The target is a DUF4313 domain-containing protein from Candidatus Borkfalkia.

Target sequence: MISVRFFLKEGYPVSCELKDGENVFFGGVTAQGEFFCEKGVPYPEMMLRALVNKCMDGRIPVLFARDEWGVDLARFGFEREGGKYACPRERLRLPHDCEKAP

Starting nanobody, numbered sequentially along the chain: EVQLVESGGGLVQPGGSLRLSCAASGVTGRVLYMGWFRQAPGKGREFVATHDSFSGRGRTNYADSVKGRFTISRDNAGNSVYLQMNSLRAEDTAVYYCLFFINVDPEKGIFQNYWGQGTQVTVSS

Here is the predicted structure of the unmutated complex.
Amino acid sequence: MISVRFFLKEGYPVSCELKDGENVFFGGVTAQGEFFCEKGVPYPEMMLRALVNKCMDGRIPVLFARDEWGVDLARFGFEREGGKYACPRERLRLPHDCEKAP
Amino acid sequence: EVQLVESGGGLVQPGGSLRLSCAASGVTGRVLYMGWFRQAPGKGREFVATHDSFSGRGRTNYADSVKGRFTISRDNAGNSVYLQMNSLRAEDTAVYYCLFFINVDPEKGIFQNYWGQGTQVTVSS
């Protein structure tokens, strides 16, 4: 059973966990707008989709991420900038690829 | 050390025009994104008009509610951004904030958001 849920964590506008059976992995978005996740997340695109969806309704004007997610960030509207990927909130999108979930 | 100063707000009748200005000082690095956001009482801050140069090509974006009425522009140096607001409506009443998003260290990719103090726009008959 794979699930993603959000929770409140002080200092982080968005925090989530991905549960894969008994294993739990954390991720989120920093106050500055940087997406992050624990190393070894088994379904990083599932977590990324949840975070992007949350940020589309959020107030962070520009989101960014390191090229360490193992996911094609361009599909979500991100573009390469200065060794990272960045996306204005108004350009975020969720790709139409339902075959990524287990 | 980056400072943004907004100006040009005020009281105007419906159908009127205003021009907002935002001047940035102390800018170092590469300005990637600049624009205008607004916040009406009791609401969150919303996107109005932006200019970005991600991937090296300038693009403008407008909220649907302002398309055809508002025009974003910037000076050649990229340190000032403007919002021409025409055909103003009561629902445009808000505090308008400018935003600069800057890569302050191009080699490391250190991104920072800088907000202005806000300027009040009131559209009232």

All structures and binding effects described here are computed, and none is measured.

The first design makes the change G109P in the binder's CDR3, where Gly109 forms a backbone hydrogen bond with target Lys84. Introducing G109P is predicted to leave binding about the same. Proline keeps that bond and packs against target Gly83 and Lys84, while two CDR2 contacts disappear, so gains and losses may cancel. The starting nanobody remains the baseline, the best design so far.

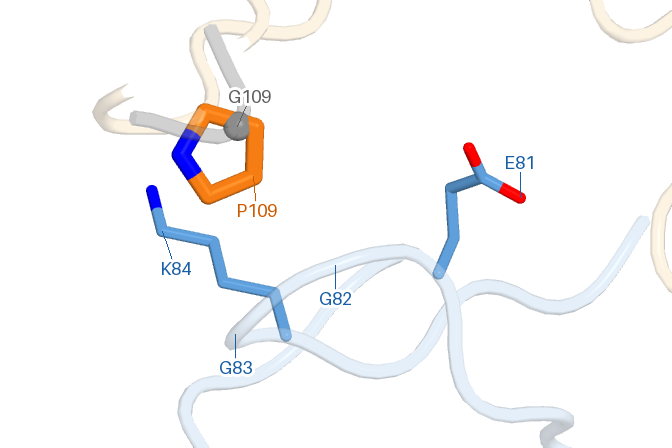
G109P beside target Glu81, Gly82, Gly83 and Lys84, with the old residue in gray, the new one in orange and the target's residues in blue. These views use one predicted model apiece and draw its polar contacts as dashes; the text counts only contacts that most of the models share.

Next is S55G in CDR2, where Ser55 hydrogen-bonds to target Glu79 and has a backbone hydrogen bond with Glu81. The computed effect of S55G on binding: essentially none. Gly55 makes a backbone bond with target Glu79, which suggests that the serine hydroxyl is dispensable. The baseline stands.

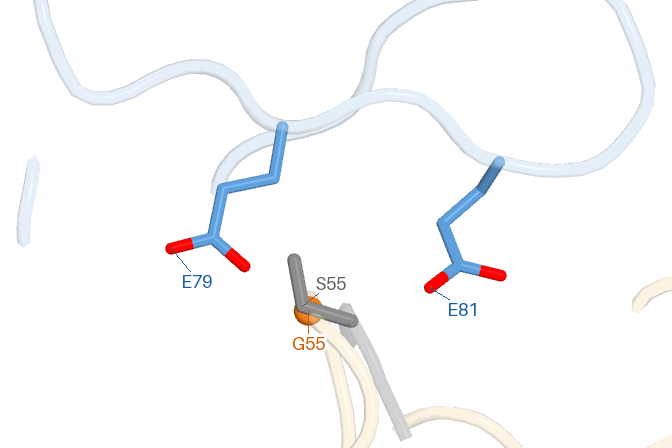
S55G with target Glu79 and Glu81.

F54I changes the neighboring binder residue, whose ring lies against target Glu79, Glu81, Ala86 and Pro88. Status of F54I: predicted affinity improves over the baseline. Ile54 touches only Ala86 and Pro88, and binder Ser55 trades its bond to target Glu79 for one to the backbone of Arg80. A compact aliphatic group probably suits this small nonpolar patch better than a ring that also presses on two carboxylates. F54I is carried forward.

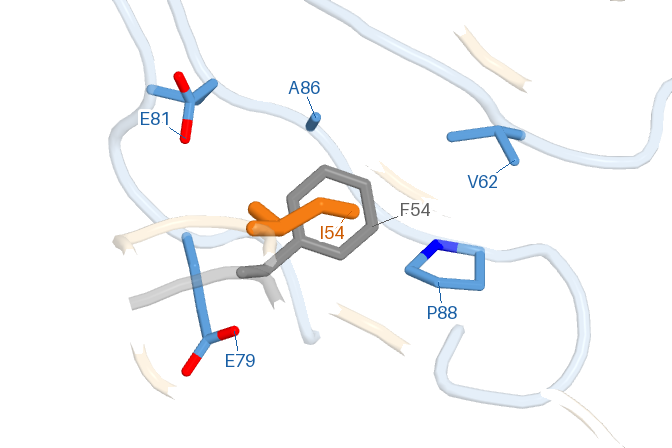
F54I among target Val62, Glu79, Glu81, Ala86 and Pro88.

With Ile54 in place, G109P again replaces the glycine bonded to target Lys84. For this variant, modelled affinity rises relative to the baseline. Pro109 retains the backbone bond and rests against Lys84. Proline may steady the loop, though the contacts do not explain why it helps only in this background. G109P joins the baseline.

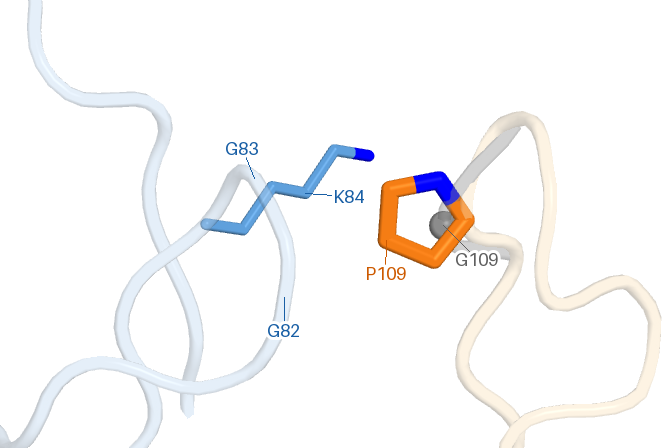
G109P with target Gly82, Gly83 and Lys84.

In CDR1, Y33L replaces a tyrosine that packs against target Val62, Pro88 and Glu90 and hydrogen-bonds to Glu90. Introducing Y33L is expected to leave binding roughly intact. Leucine gives up Glu90 but still covers Val62 and Pro88, and binder Asp52 gains a salt bridge with target Arg91. Nonpolar packing may therefore be this position's main job. The baseline keeps Tyr33.

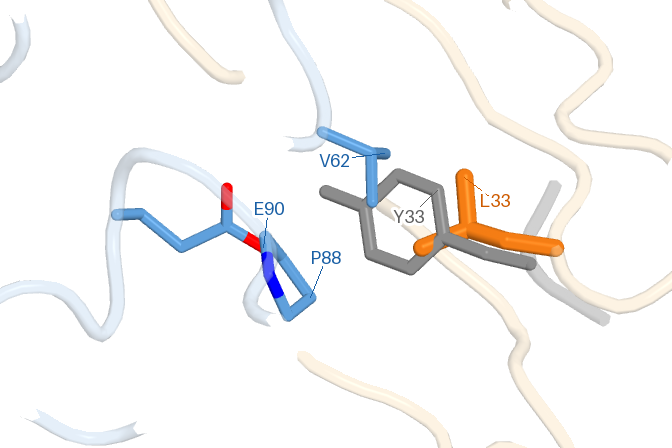
Y33L with target Val62, Pro88 and Glu90.

F111G alters CDR3, where Phe111 sits against target Phe64, Glu81 and Lys84. The predicted effect of F111G: strongly unfavorable. Glycine only grazes target Gln32, Phe64 and Lys84, and binder Asn113 loses its hydrogen bond to the backbone of target Val62. The ring likely fills space at the interface and supports the surrounding loop. Phe111 stays.

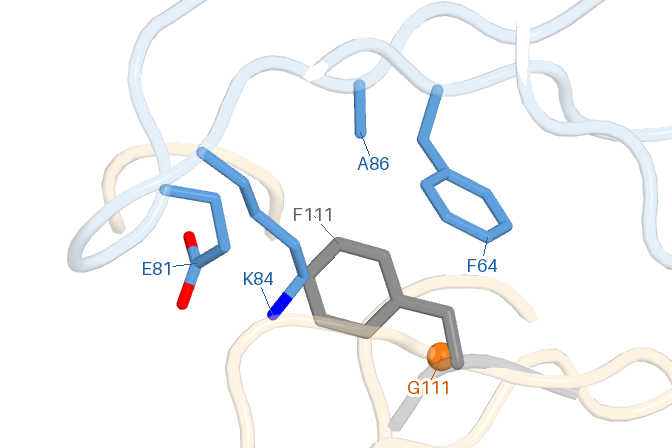
F111G with target Phe64, Glu81, Lys84 and Ala86.

N113W replaces that CDR3 asparagine, which touches target Pro61 as well as bonding to the Val62 backbone. Status of N113W: computed affinity is greatly diminished versus the baseline. Tryptophan bonds to the backbone of target Gln32 but loses both original contacts, and contacts shift as far away as CDR2. The indole may be too large to fit without displacing the binder. The change is dropped.

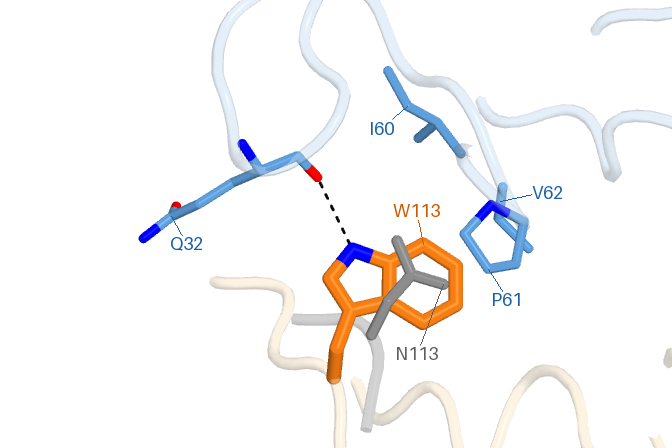
N113W with target Gln32, Ile60, Pro61 and Val62.

N113H replaces the same asparagine, with its contacts to target Pro61 and Val62. For the N113H variant, predicted affinity rises above the baseline. His113 hydrogen-bonds to the backbones of both target Gln32 and Val62 while packing against Pro61 and Val62. Imidazole can donate and accept hydrogen bonds, and it seems small enough to bridge the two sites without crowding them. N113H is carried forward.

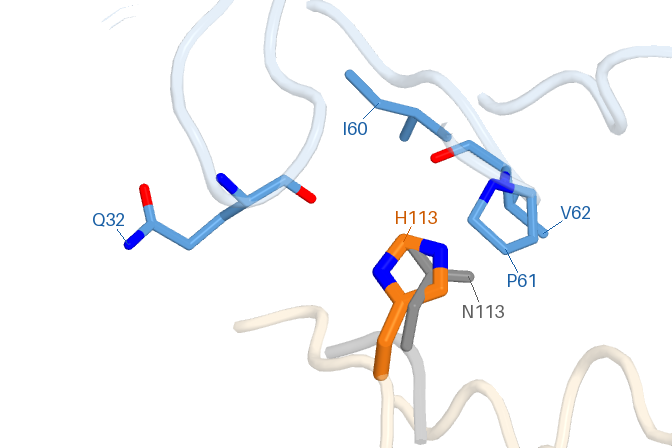
N113H with target Gln32, Ile60, Pro61 and Val62.

On this baseline, Y33L again replaces the tyrosine lying over target Val62, Pro88 and Glu90. Introducing it is predicted to leave binding much as it is. Leucine holds Val62 and Pro88, while binder Asp52 exchanges its contact with target Pro88 for a salt bridge to Arg91. Hydrophobic bulk again appears sufficient, perhaps helped by that bridge. The baseline is unchanged.

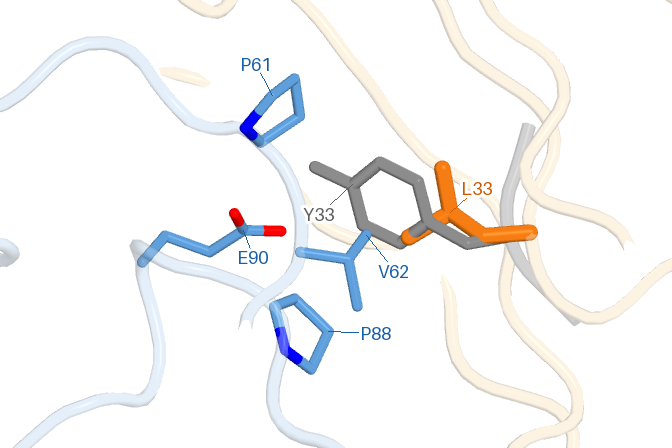
Y33L with target Pro61, Val62, Pro88 and Glu90.

V31I lengthens a CDR1 residue that has no persistent contact with the target. The modelled effect of V31I: negligible. Isoleucine finds no lasting partner either, so the extra carbon presumably adds nothing to the interface. Val31 stays.

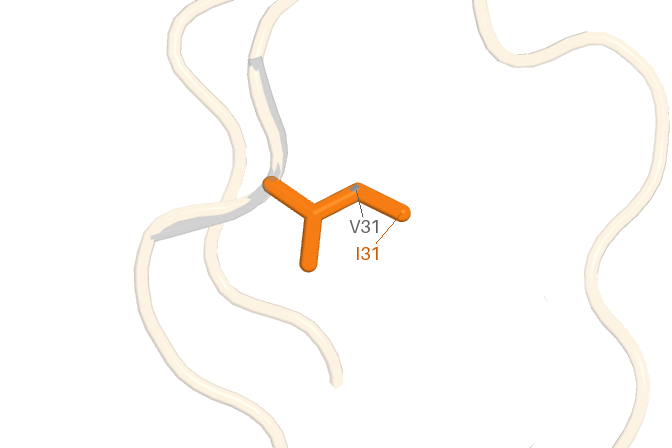
V31I, with no target residue near enough to draw.

Y33R puts a positive charge in place of the tyrosine that covers target Val62 and Pro88 and bonds to Glu90. Status of Y33R: predicted affinity is diminished versus the baseline. Arginine forms a salt bridge with Glu90, bonds to the target's Pro61 backbone and still touches Pro88. However, the Val62 packing is gone, as are the contacts of binder Phe47 and Thr50 with target Glu90. The new charge pair apparently cannot repay these losses, and Tyr33 is kept.

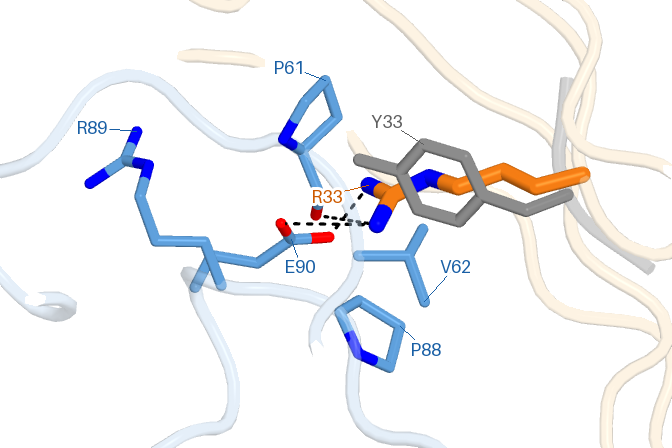
Y33R with target Pro61, Val62, Pro88, Arg89 and Glu90.

Y33G removes the same side chain from its place against target Val62, Pro88 and Glu90. For the Y33G variant, computed affinity falls far below the baseline. No reliable bound arrangement emerges, so there are no new contacts to interpret. A plausible cause is that glycine leaves the nonpolar patch uncovered. The change is discarded.

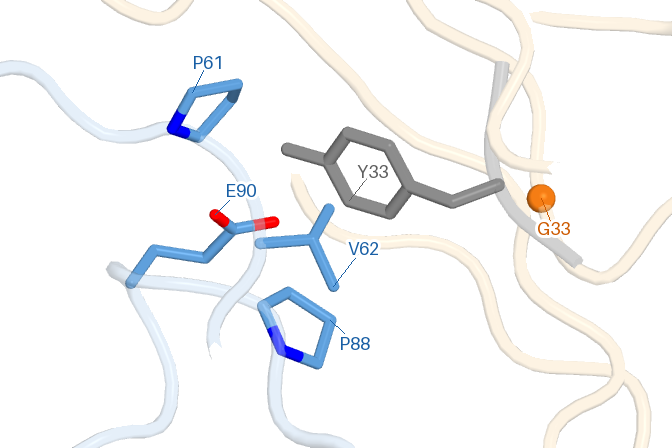
Y33G with target Pro61, Val62, Pro88 and Glu90.

S55G returns, now that binder Ser55 bonds to the backbone of target Arg80 and has a backbone bond with Glu81. Introducing S55G is expected to leave binding about level. Glycine keeps the Glu81 bond and loses the other, while binder Asp52 pairs with target Arg91. The hydroxyl again seems to matter little, and the baseline stands.

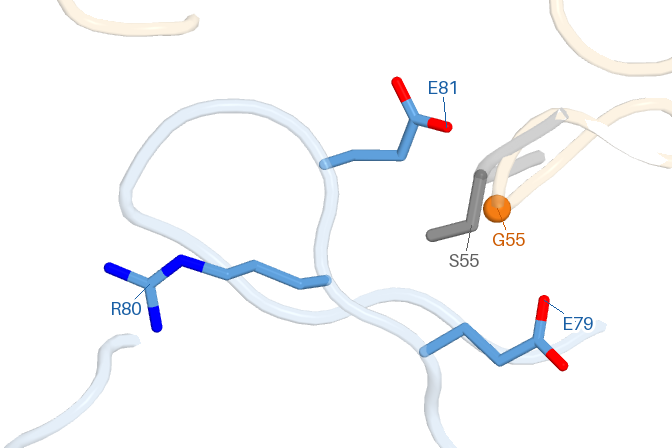
S55G with target Glu79, Arg80 and Glu81.

F111V puts a branched aliphatic group where the binder's ring meets target Phe64, Glu81 and Lys84. The computed effect of F111V: strongly unfavorable. Valine reaches only Phe64, and binder Tyr33 loses its hold on target Glu90. Taken with the glycine result, this suggests that position 111 needs the reach of a large side chain as well as nonpolar character. Phe111 is retained.

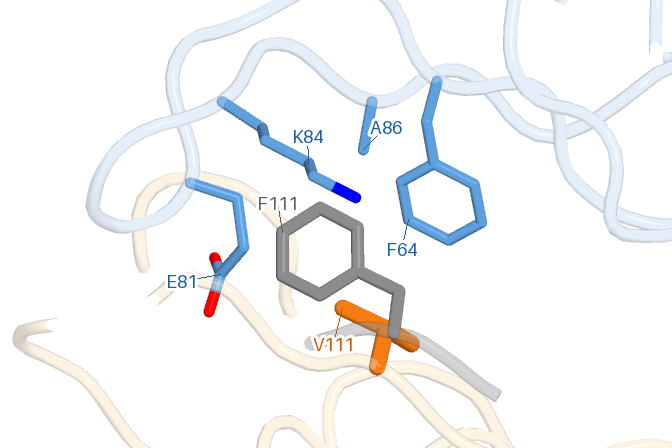
F111V with target Phe64, Glu81, Lys84 and Ala86.

S53T adds a methyl group to a CDR2 serine that only brushes target Glu81. Status of S53T: modelled affinity stays close to the baseline. Threonine's contact with Glu81 is just as faint, probably because the position lies at the edge of the interface. Ser53 stays.

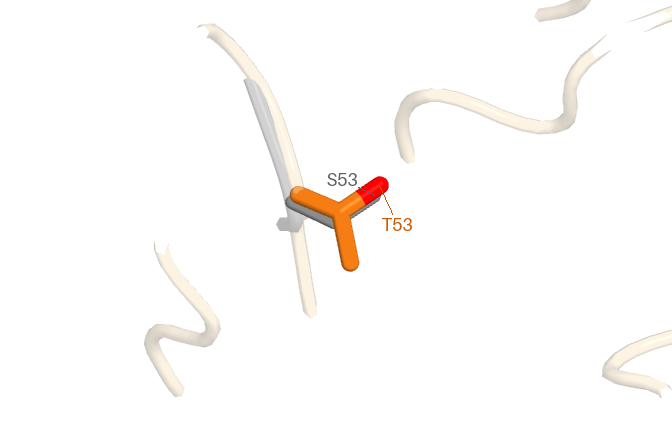
S53T, with no target residue close enough to show.

F101M replaces a CDR3 ring that rests on target Val62 and Phe64. For the F101M variant, predicted affinity falls sharply relative to the baseline. Methionine touches the same two residues, but binder His113 loses both its hydrogen bond and its packing with target Val62. A flat, rigid ring may fit against Phe64 and brace the loop in a way that a flexible chain cannot. Phe101 is kept.

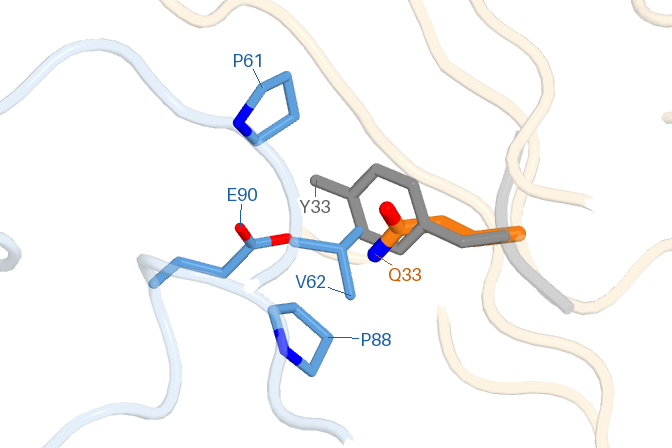
Y33Q laid onto the earlier design's pose, with target Pro61, Val62, Pro88 and Glu90.

In the order of testing, F101M comes directly after Y33Q, which is made on the same baseline and puts a polar amide in place of the tyrosine contacting target Val62, Pro88 and Glu90. Introducing Y33Q is predicted to lower binding greatly. The variant has no trustworthy placement on the target, so contacts cannot explain the result. Glutamine is probably too polar and flexible for this patch, and the change is dropped.

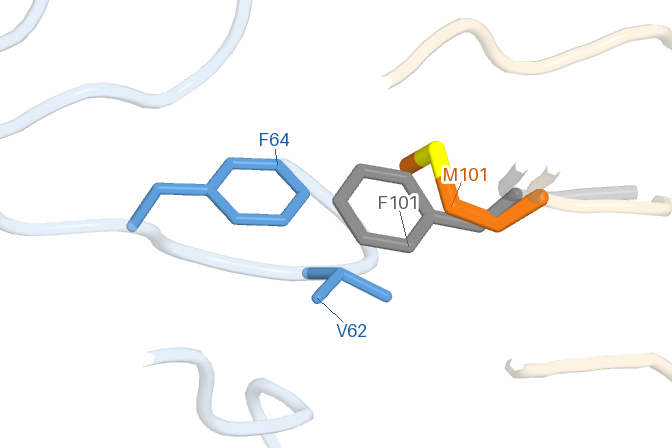
F101M with target Val62 and Phe64.

Y33H substitutes a smaller, more polar ring for the tyrosine on target Val62, Pro88 and Glu90. The predicted effect of Y33H: unfavorable. Histidine packs against Val62 and Pro88 but loses Glu90. Leucine makes those same contacts without a penalty, so the difference may lie in histidine's polarity, or in the salt bridge from binder Asp52 that accompanies leucine. Tyr33 stays.

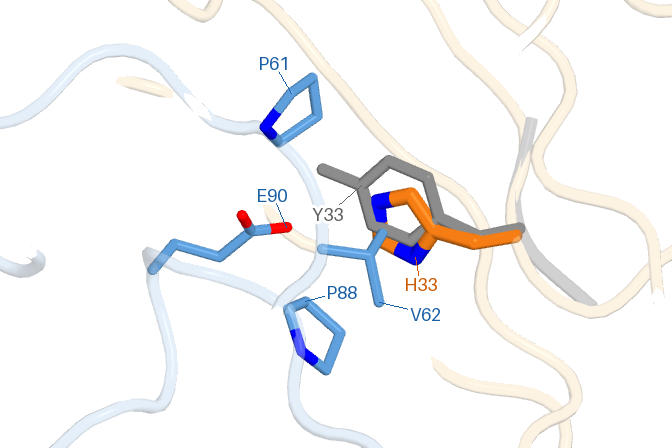
Y33H with target Pro61, Val62, Pro88 and Glu90.

The best design overall combines F54I, G109P and N113H. It is predicted to bind far better than the starting nanobody, and its interface is modelled with confidence.

Final sequence: EVQLVESGGGLVQPGGSLRLSCAASGVTGRVLYMGWFRQAPGKGREFVATHDSISGRGRTNYADSVKGRFTISRDNAGNSVYLQMNSLRAEDTAVYYCLFFINVDPEKPIFQHYWGQGTQVTVSS

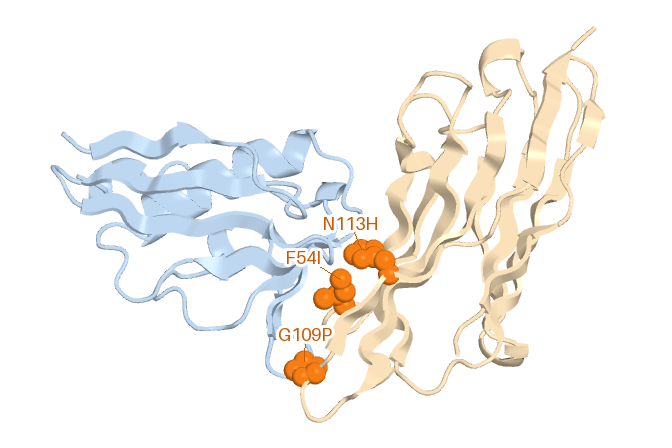
The whole final complex, with the target in pale blue, the binder in pale orange and the side chains that differ from the start as orange spheres.

The predictions favor a binder that covers the target's nonpolar Pro61, Val62, Phe64, Ala86 and Pro88 with closely fitting side chains. Binder positions 101 and 111 do best with phenylalanine, both lying against target Phe64. Position 33 calls for hydrophobic bulk, either tyrosine or leucine, and position 54 prefers compact isoleucine to phenylalanine. Histidine at 113 reaches the backbones of target Gln32 and Val62, and proline at 109 helps once Ile54 is present. Around this core, binder Arg30 and Arg59 pair with target Glu81 and Glu79, and binder Phe37, Leu99 and Trp115 contact target Pro61, although no design tests their contributions.

The changes tried at binder positions 31, 53 and 55 make little predicted difference. The models argue against small or flexible replacements for the two CDR3 phenylalanines, a ring as large as tryptophan at 113, and glycine, glutamine, histidine or arginine at 33, even when the change offers a new salt bridge.